Side-chain changes in a nanobody designed against a BrnT family toxin

The surface covered by the nanobody lay on a BrnT family toxin from Gammaproteobacteria. It ran from the end of a helix, through a short loop and into a strand, and took in a second strand, the loop after it and the amino terminus.

Target sequence: MPISYDENKRLANIEKHGIDFIGSQVIFDNPMITQVDGRVYYGEERLQSYGILGNRVVFMVWTDREKPHIISIRPTDKQETAKFIKAIYG

Starting nanobody: EVQLVESGGGLVQPGGSLTLSCAASGFTFNSNTMAWYRQAPGKKRELVAAIRVSGRKEYMDSVKGRFTISRDNAKNSVYLQMNSLRAEDTAVYYCARSLSLSGDYDSWGQGTLVTVSS

The predicted pose of the binder on its target:
């Protein structure tokens, strides 16, 4: 699935979380739990998703444009990871 | 357990209208992409319409402008409004759930038959 992002946010995400947006499109091919954030990003509603990137559970903020637009990706903590695993794999 | 129950199928004349309903249970409905698939005899199952958590809707080309997918999160239900029906729309229609955006759908109902005939 093609994605879009802001380059400055991509670089900041690498610095802050060690996660590159390039290659993260696979999150959309794997199980996700998505909720509407209620905040607006450039006039569009932001989405919050727990999902899978490689061997770890991540939390992603994005908007659902024609190409999904990635705003940030971070690792989950233990509580978040456990909730995701329970919700998806039960 | 995941359960998807379709209803609203029937016999309708060309140019007619029909509303399909899907009642969902056993999962967090608000967090999943929902879709309608159809399968005509001797043909592959094909995606008709999908609706994402964001409300973004997607349709196969042959139904654009005639079919409308919608969801009611309070009732855990998905709908397919079908207008200007044609003989080629005859199929069993299935409600489906996906855990991903672009991955495979993992749960289907038993289907509801739509027959469009003179």
């Amino acid at each position: 699935m093609p994605i879009s992002y802001d380059e400055n946010k991509r670089l900041a995400n690498i610095e802050k979380h060690g996660i590159d947006f390039i290659g993260s499109q696979v999150i959309f091919d794997n199980p996700m739990i998505t909720q509407v954030d209620g905040r607006v990003y450039y006039g569009e509603e932001r989405l919050q998703s727990y999902g899978i990137l490689g061997n770890r559970v991540v939390f992603m903020v994005w908007t659902d444009r024609e190409k999904p637009h990635i705003i940030s990706i971070r690792p989950t903590d233990k509580q978040e990871t456990a909730k995701f695993i329970k919700a998806i794999y039960g | 357990e995941v359960q998807l129950v379709e209803s609203g199928g029937g016999l309708v004349q060309p140019g007619g209208s029909l509303t399909l309903s899907c009642a969902a249970s056993g999962f967090t409905f608000n967090s999943n992409t929902m879709a309608w698939y159809r399968q005509a005899p001797g043909k592959k199952r094909e995606l008709v319409a999908a609706i994402r958590v964001s409300g973004r809707k997607e349709y196969m080309d042959s139904v654009k402008g005639r079919f409308t997918i919608s969801r009611d999160n309070a009732k855990n239900s998905v709908y397919l409004q079908m207008n200007s029906l044609r003989a080629e729309d005859t199929a069993v229609y299935y409600c489906a759930r996906s855990l991903s955006l672009s991955g495979d759908y993992d749960s289907w109902g038993q289907g509801t038959l739509v027959t469009v005939s003179s």

Residues are numbered sequentially along each chain, not by an antibody scheme. Of the binder's three complementarity-determining regions (CDRs), CDR3 initially lay along target F28 to M32 and reached M1 and W62. CDR2 met target T34, D64 and R65, with binder R52 forming a salt bridge to D64, while S31 of CDR1 hydrogen-bonded to the backbone of T34. All structures and outcomes here were predicted by computation, and none was measured. Each variant was made from, and compared with, the best design up to that point, called the baseline.

1. V53I lengthened a CDR2 valine that rested against target T34. The change was predicted to improve binding greatly, and the variant became the baseline. I53 reached both T34 and V36, suggesting that its extra carbon covered the strand better. CDR1 may also have contributed: binder F29 now met target I33, and binder N32 hydrogen-bonded to T34 and the M32 backbone, although binder S31 lost its bond.

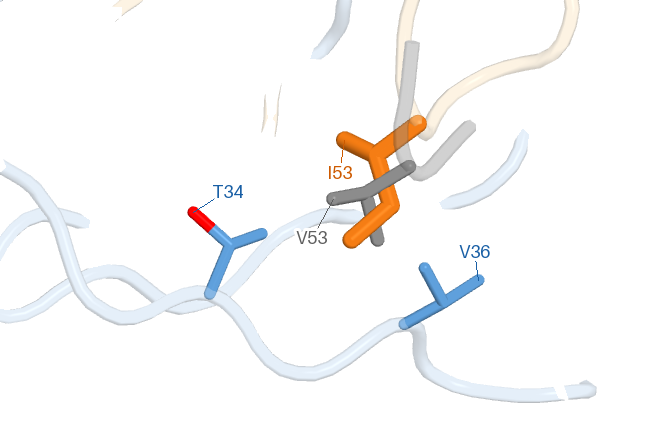
V53I beside target T34 and V36, with the old side chain in gray, the new one in orange and target residues in blue. These views use one predicted model apiece and draw its polar contacts as dashes; the description keeps to bonds found in a majority of the models.

2. In CDR3, L101S replaced a leucine that sat among target M1, F28 and W62 and shared a backbone hydrogen bond with F28. Predicted affinity fell sharply, and leucine was kept. The serine made no lasting contact, and the nanobody adopted a different pose. A short polar side chain probably could not anchor the loop in this hydrophobic patch.

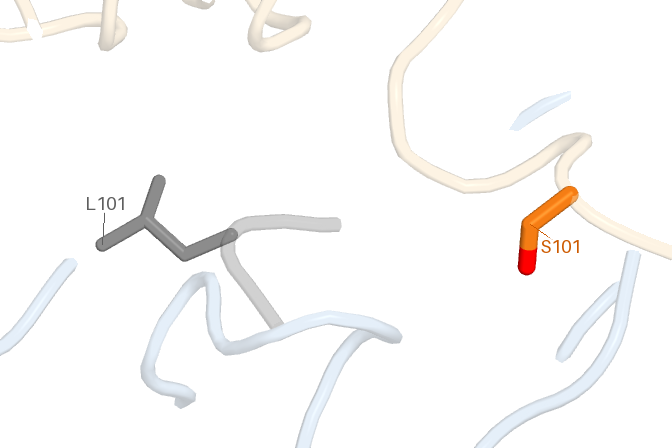
L101S, with the earlier binder superimposed on the new pose and no target residue near enough to draw.

3. Binder L99 lay against target P31 and paired its backbone with that of M32; L99Y gave it an aromatic ring. The variant was far inferior by the score and was set aside. It could not be placed reliably on the toxin. The longer, flatter side chain may have fitted poorly over P31, disturbing the backbone pairing.

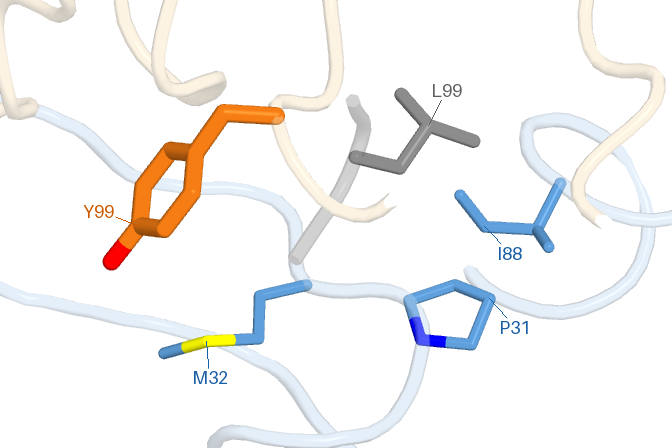
L99Y superimposed on the baseline pose, near target P31, M32 and I88.

4. S102T added a methyl group to a CDR3 serine that touched target M1 and hydrogen-bonded to D29 and, through both main chain and side chain, to the F28 backbone. Predicted binding was greatly reduced, so the baseline stood. Threonine retained all of these contacts, which therefore did not explain the result. Its branched side chain may have strained the loop.

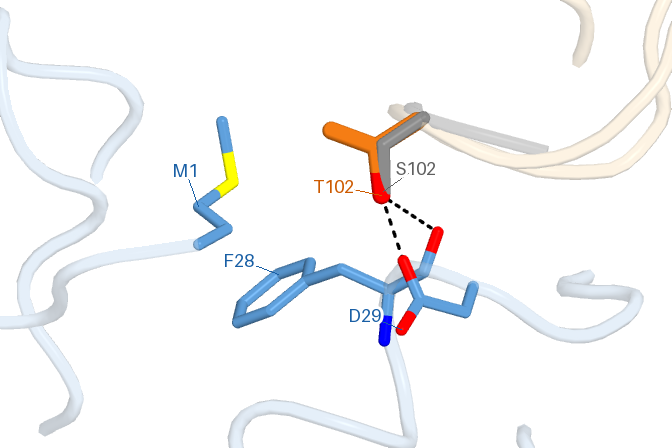
S102T with target M1, F28 and D29.

5. The change S100Y exchanged a small CDR3 residue, set against target D29 and N30, for tyrosine. It was expected to hurt binding severely and was not retained. The nanobody took up another pose, in which Y100 touched target P2, E66 and K67 and formed a backbone hydrogen bond with E66. The original arrangement seemed to depend on serine's compact, polar character.

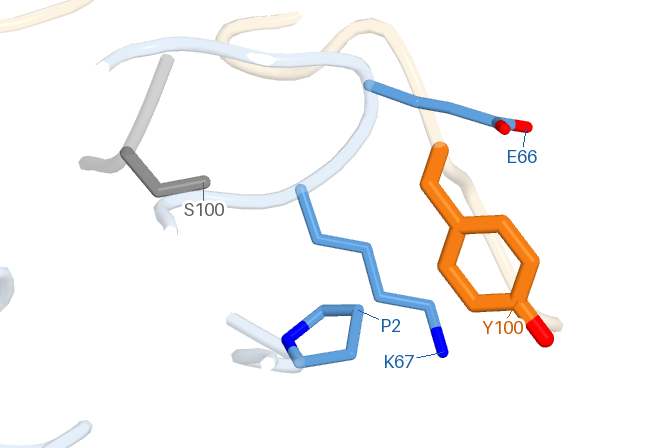
Target P2, E66 and K67 around S100Y, with the earlier binder superimposed on the new pose.

6. N32P removed the CDR1 amide that hydrogen-bonded to target T34 and the backbone of M32. Predicted binding was essentially unchanged, and the baseline kept asparagine. Proline leaned on M32 without either bond, while binder S102 traded its hydrogen bonds to F28 and D29 for simple contact with D29. The new packing may have offset these losses, or the bonds may have been worth little.

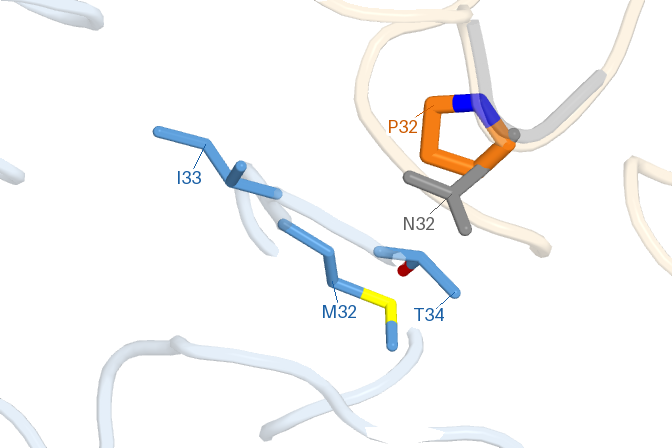
N32P alongside target M32, I33 and T34.

7. The ring of binder F29 contacted target I33 on the strand and A87 and I88 on a helix. F29V, which substituted a short branched side chain, was predicted to impair binding strongly and was discarded. V29 held no persistent contact and binder N32 lost its hydrogen bonds, although binder L101 gained target P68. Valine was presumably too short to reach the patch, despite being hydrophobic.

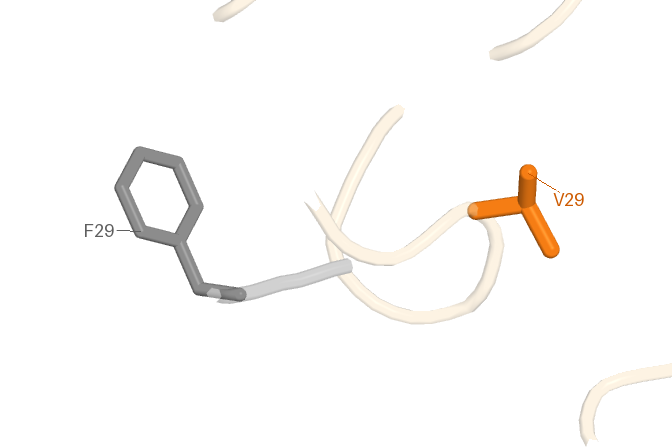
F29V, with the earlier binder overlaid on the new pose and no target residue within drawing distance.

8. G103F placed a large ring on a CDR3 glycine that only grazed target F28 and D29. Predicted affinity fell steeply, leaving the baseline as it was. No dependable binding pose emerged. The position may have lacked room for a ring, or the loop may have needed backbone angles that glycine adopts most easily.

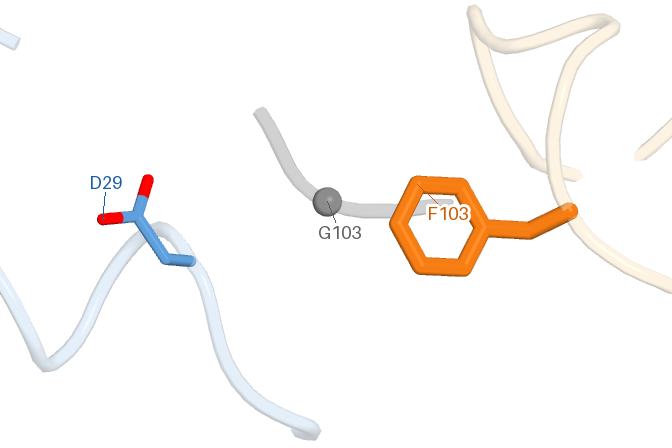
G103F overlaid on the baseline pose, next to target D29.

9. With L101P, proline replaced the binder leucine lodged against target M1, F28 and W62. This variant was much inferior by the score and was dropped. Its placement on the toxin was uncertain. Proline lacks both leucine's reach and a backbone amide hydrogen, so it plausibly compromised the hydrophobic packing as well as the main-chain bond to F28.

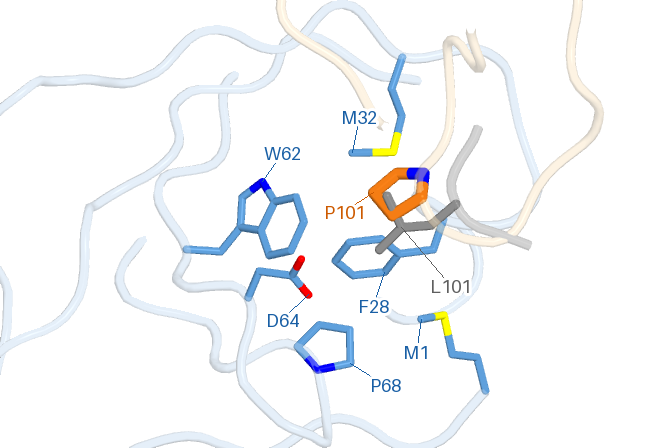
L101P among target M1, F28, M32, W62, D64 and P68.

10. S100A removed just the hydroxyl from the binder serine beside target D29 and N30. The change was predicted to impair binding greatly, and serine stayed. The modelled complex had no reliable pose. Because alanine is smaller than serine, crowding was an unlikely cause. The hydroxyl may have suited its polar neighbours or supported the loop, although it had shown no hydrogen bond to the target.

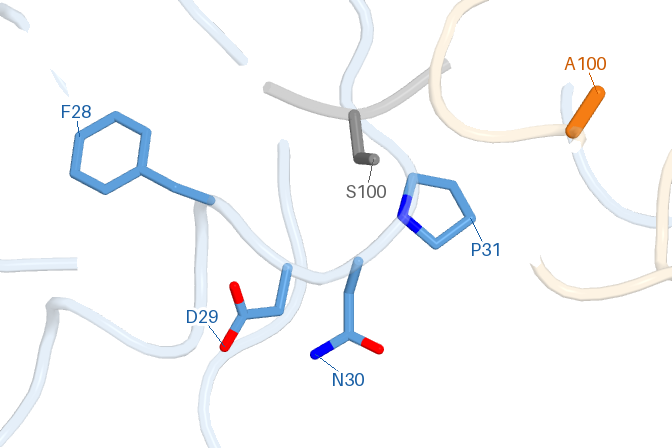
S100A placed on the baseline pose, with target F28, D29, N30 and P31.

11. I53E introduced a negative charge where the binder's isoleucine covered target T34 and V36. Predicted binding was sharply reduced, and the change was not adopted. E53 still touched T34 but not V36, while binder S54 picked up target L47. A carboxylate is costly to withdraw from water and was probably a poor match for this partly nonpolar stretch of strand.

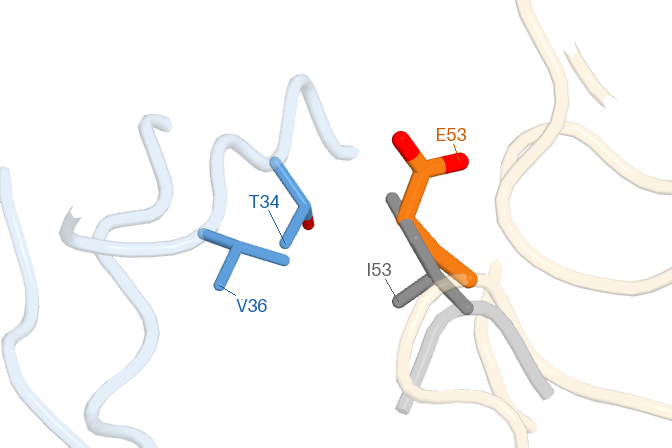
I53E facing target T34 and V36.

12. F29Y added a hydroxyl to the CDR1 ring that spanned target I33, A87 and I88. The variant was about level with the baseline by the score, and phenylalanine remained. Y29 preserved the contacts with I33 and A87 but not I88. Set beside the valine result, this suggested that an aromatic ring long enough to bridge strand and helix mattered more than the hydroxyl.

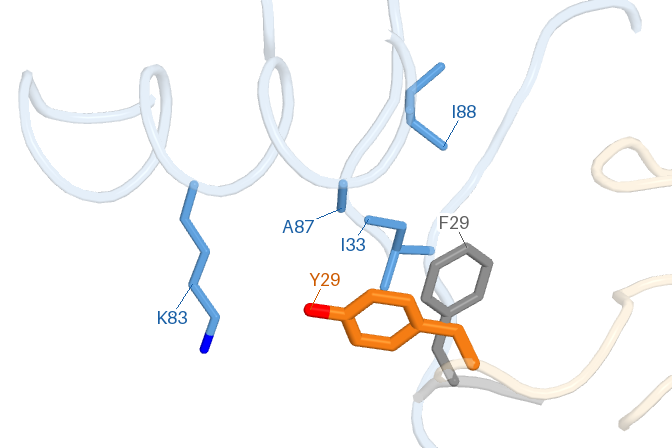
F29Y with target I33, K83, A87 and I88.

13. In S100F, a nonpolar ring took the place of the binder serine adjoining target D29 and N30. This was expected to hurt binding substantially, so the baseline was unaltered. No trustworthy pose was obtained. Phenylalanine both removed the small polar group and brought bulk to a polar surface, and either could have been responsible.

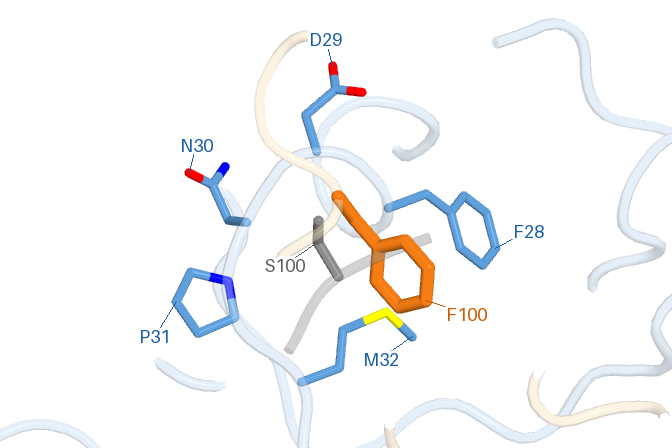
S100F superimposed on the baseline pose, along target F28 to M32.

14. I53M offered target T34 and V36 a flexible, unbranched side chain in place of the binder's isoleucine. Predicted affinity fell, though less than with glutamate, and isoleucine was retained. M53 touched only T34, and binder N32 lost its hydrogen bonds to M32 and T34. Hydrophobicity alone appeared insufficient, with isoleucine's stiffer, branched shape probably fitting the strand better.

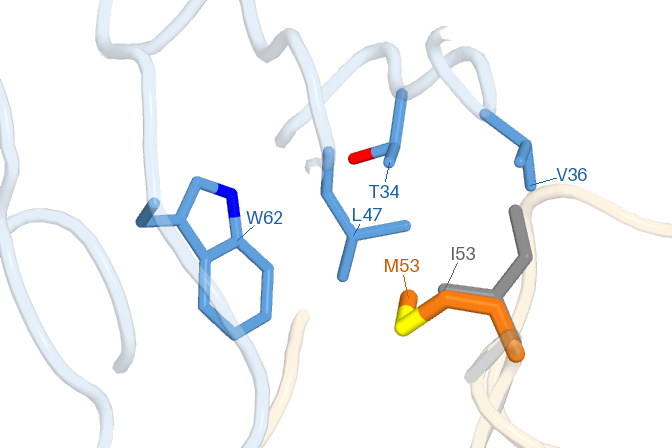
I53M near target T34, V36, L47 and W62.

15. L99W enlarged the CDR3 leucine that covered target P31 and bonded to M32 through its backbone. The variant ranked far below the baseline in predicted binding and was abandoned. The nanobody was repositioned, with W99 only brushing target E66. As with tyrosine, a bulky aromatic side chain seemed incompatible with the loop's close approach to P31 and M32.

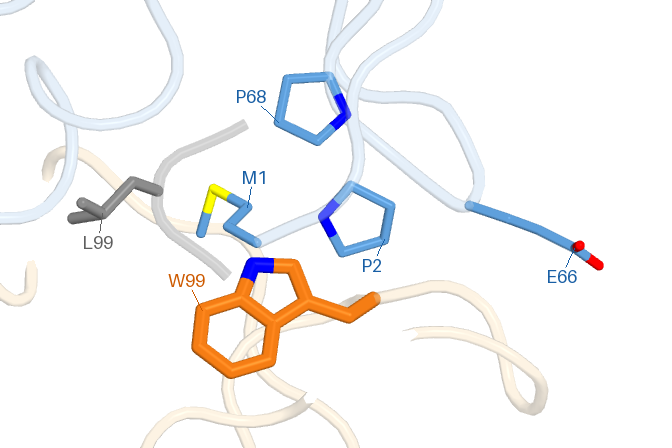
L99W with target M1, P2, E66 and P68, the earlier binder being overlaid on the new pose.

16. S102G deleted the binder side chain that touched target M1 and hydrogen-bonded to D29 and the F28 backbone. The change was predicted to improve binding, and it joined V53I in a new baseline. G102 kept only the main-chain bond to F28, so the contacts did not account for the gain. Given the threonine result, a smaller, more flexible residue may have let the loop settle with less strain.

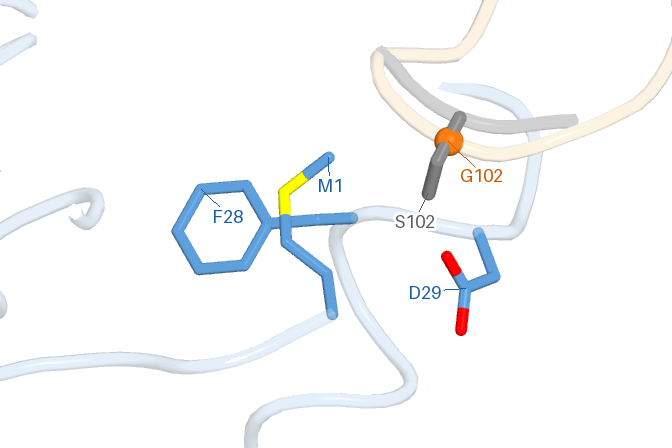
S102G beside target M1, F28 and D29.

17. In CDR2, S54G stripped the side chain from a serine that both lay against target D64 and hydrogen-bonded to it. Predicted binding was greatly reduced, and S54 was preserved. Glycine bonded to D64 through its backbone, and binder R52, R56 and L101 gained contacts with target R65, E66 and P68, respectively. Binder F29, however, lost I33, A87 and I88. The serine may have held the nanobody at an angle that let CDR1 engage.

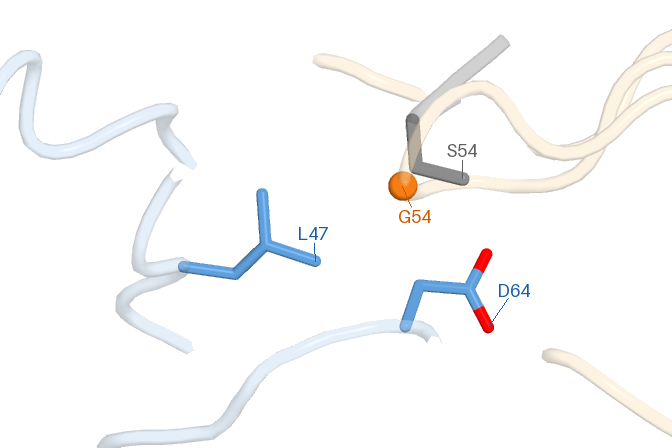
S54G with target L47 and D64.

18. S100H put an imidazole ring where the binder's serine met target D29 and N30. By the score the variant was far inferior, and it was not carried forward. Its position on the toxin could not be established with confidence. Since histidine can also form hydrogen bonds, polarity without small size was apparently not enough.

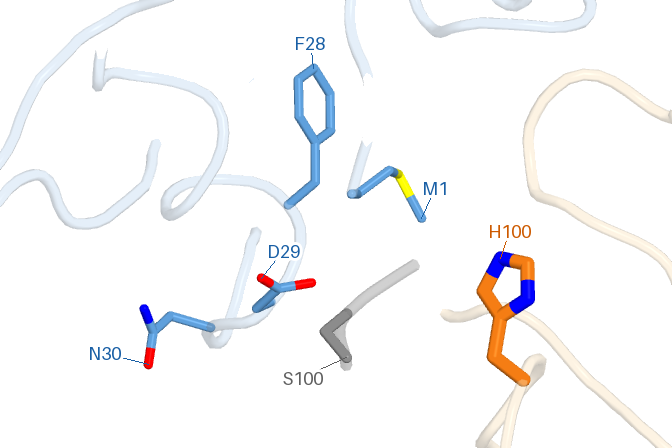
S100H overlaid on the baseline pose, near target M1, F28, D29 and N30.

19. S100L presented a branched aliphatic side chain to target D29 and N30, the neighbours of the same serine. Predicted affinity dropped markedly, and the baseline held. Again no reliable pose was found. Together with the alanine and ring-bearing variants, this implied a need for a residue both small and polar.

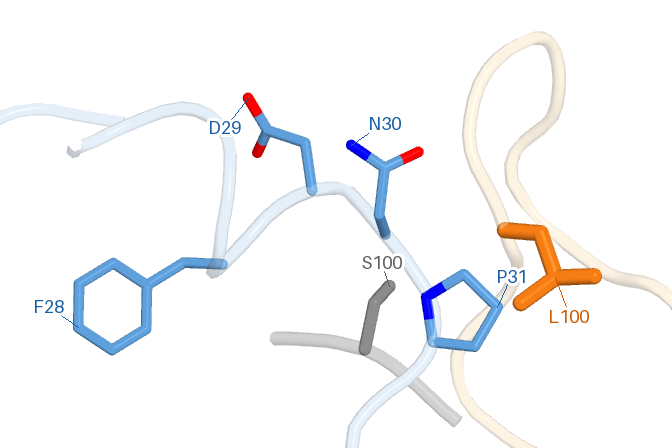
S100L placed on the baseline pose, beside target F28, D29, N30 and P31.

The best design overall was V53I+S102G. It was far superior to the starting nanobody by the score, and its interface was predicted with confidence.

Final nanobody: EVQLVESGGGLVQPGGSLTLSCAASGFTFNSNTMAWYRQAPGKKRELVAAIRISGRKEYMDSVKGRFTISRDNAKNSVYLQMNSLRAEDTAVYYCARSLSLGGDYDSWGQGTLVTVSS

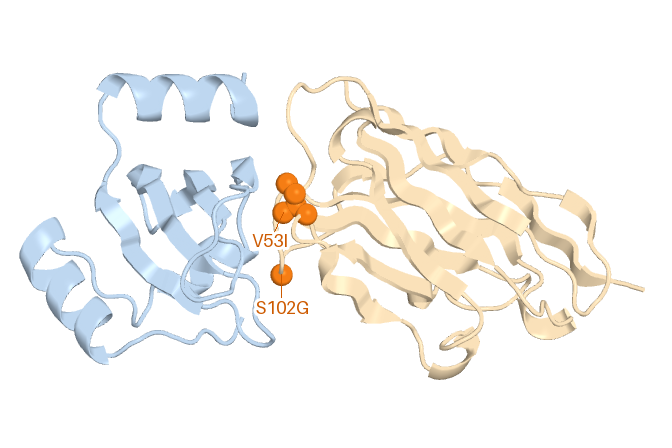
The whole final complex, with the target in pale blue, the binder in pale orange and the changes V53I+S102G marked by orange spheres.

Taken together, the predictions favored a CDR3 that paired its backbone with target F28 and M32 and carried closely fitted side chains: leucine at 99 over P31, serine at 100 beside D29 and N30, and leucine at 101 against M1, F28 and W62. Glycine was preferred at 102 and, in the one comparison made, at 103. In CDR1 they favored an aromatic ring at 29, bridging target I33 and the helix bearing A87, whereas position 32 tolerated either asparagine or proline. In CDR2 they favored isoleucine at 53 against target T34, although its contact with V36 did not persist in the final model, and serine at 54 against D64. Binder R52 kept its salt bridge to D64 and R56 engaged D64 and R65, but neither was varied.

The changes to avoid, by the same predictions, were aromatic bulk at binder positions 99 and 103, every tested replacement of S100, serine or proline at 101, threonine at 102, a short side chain at 29, glutamate or methionine at 53, and glycine at 54.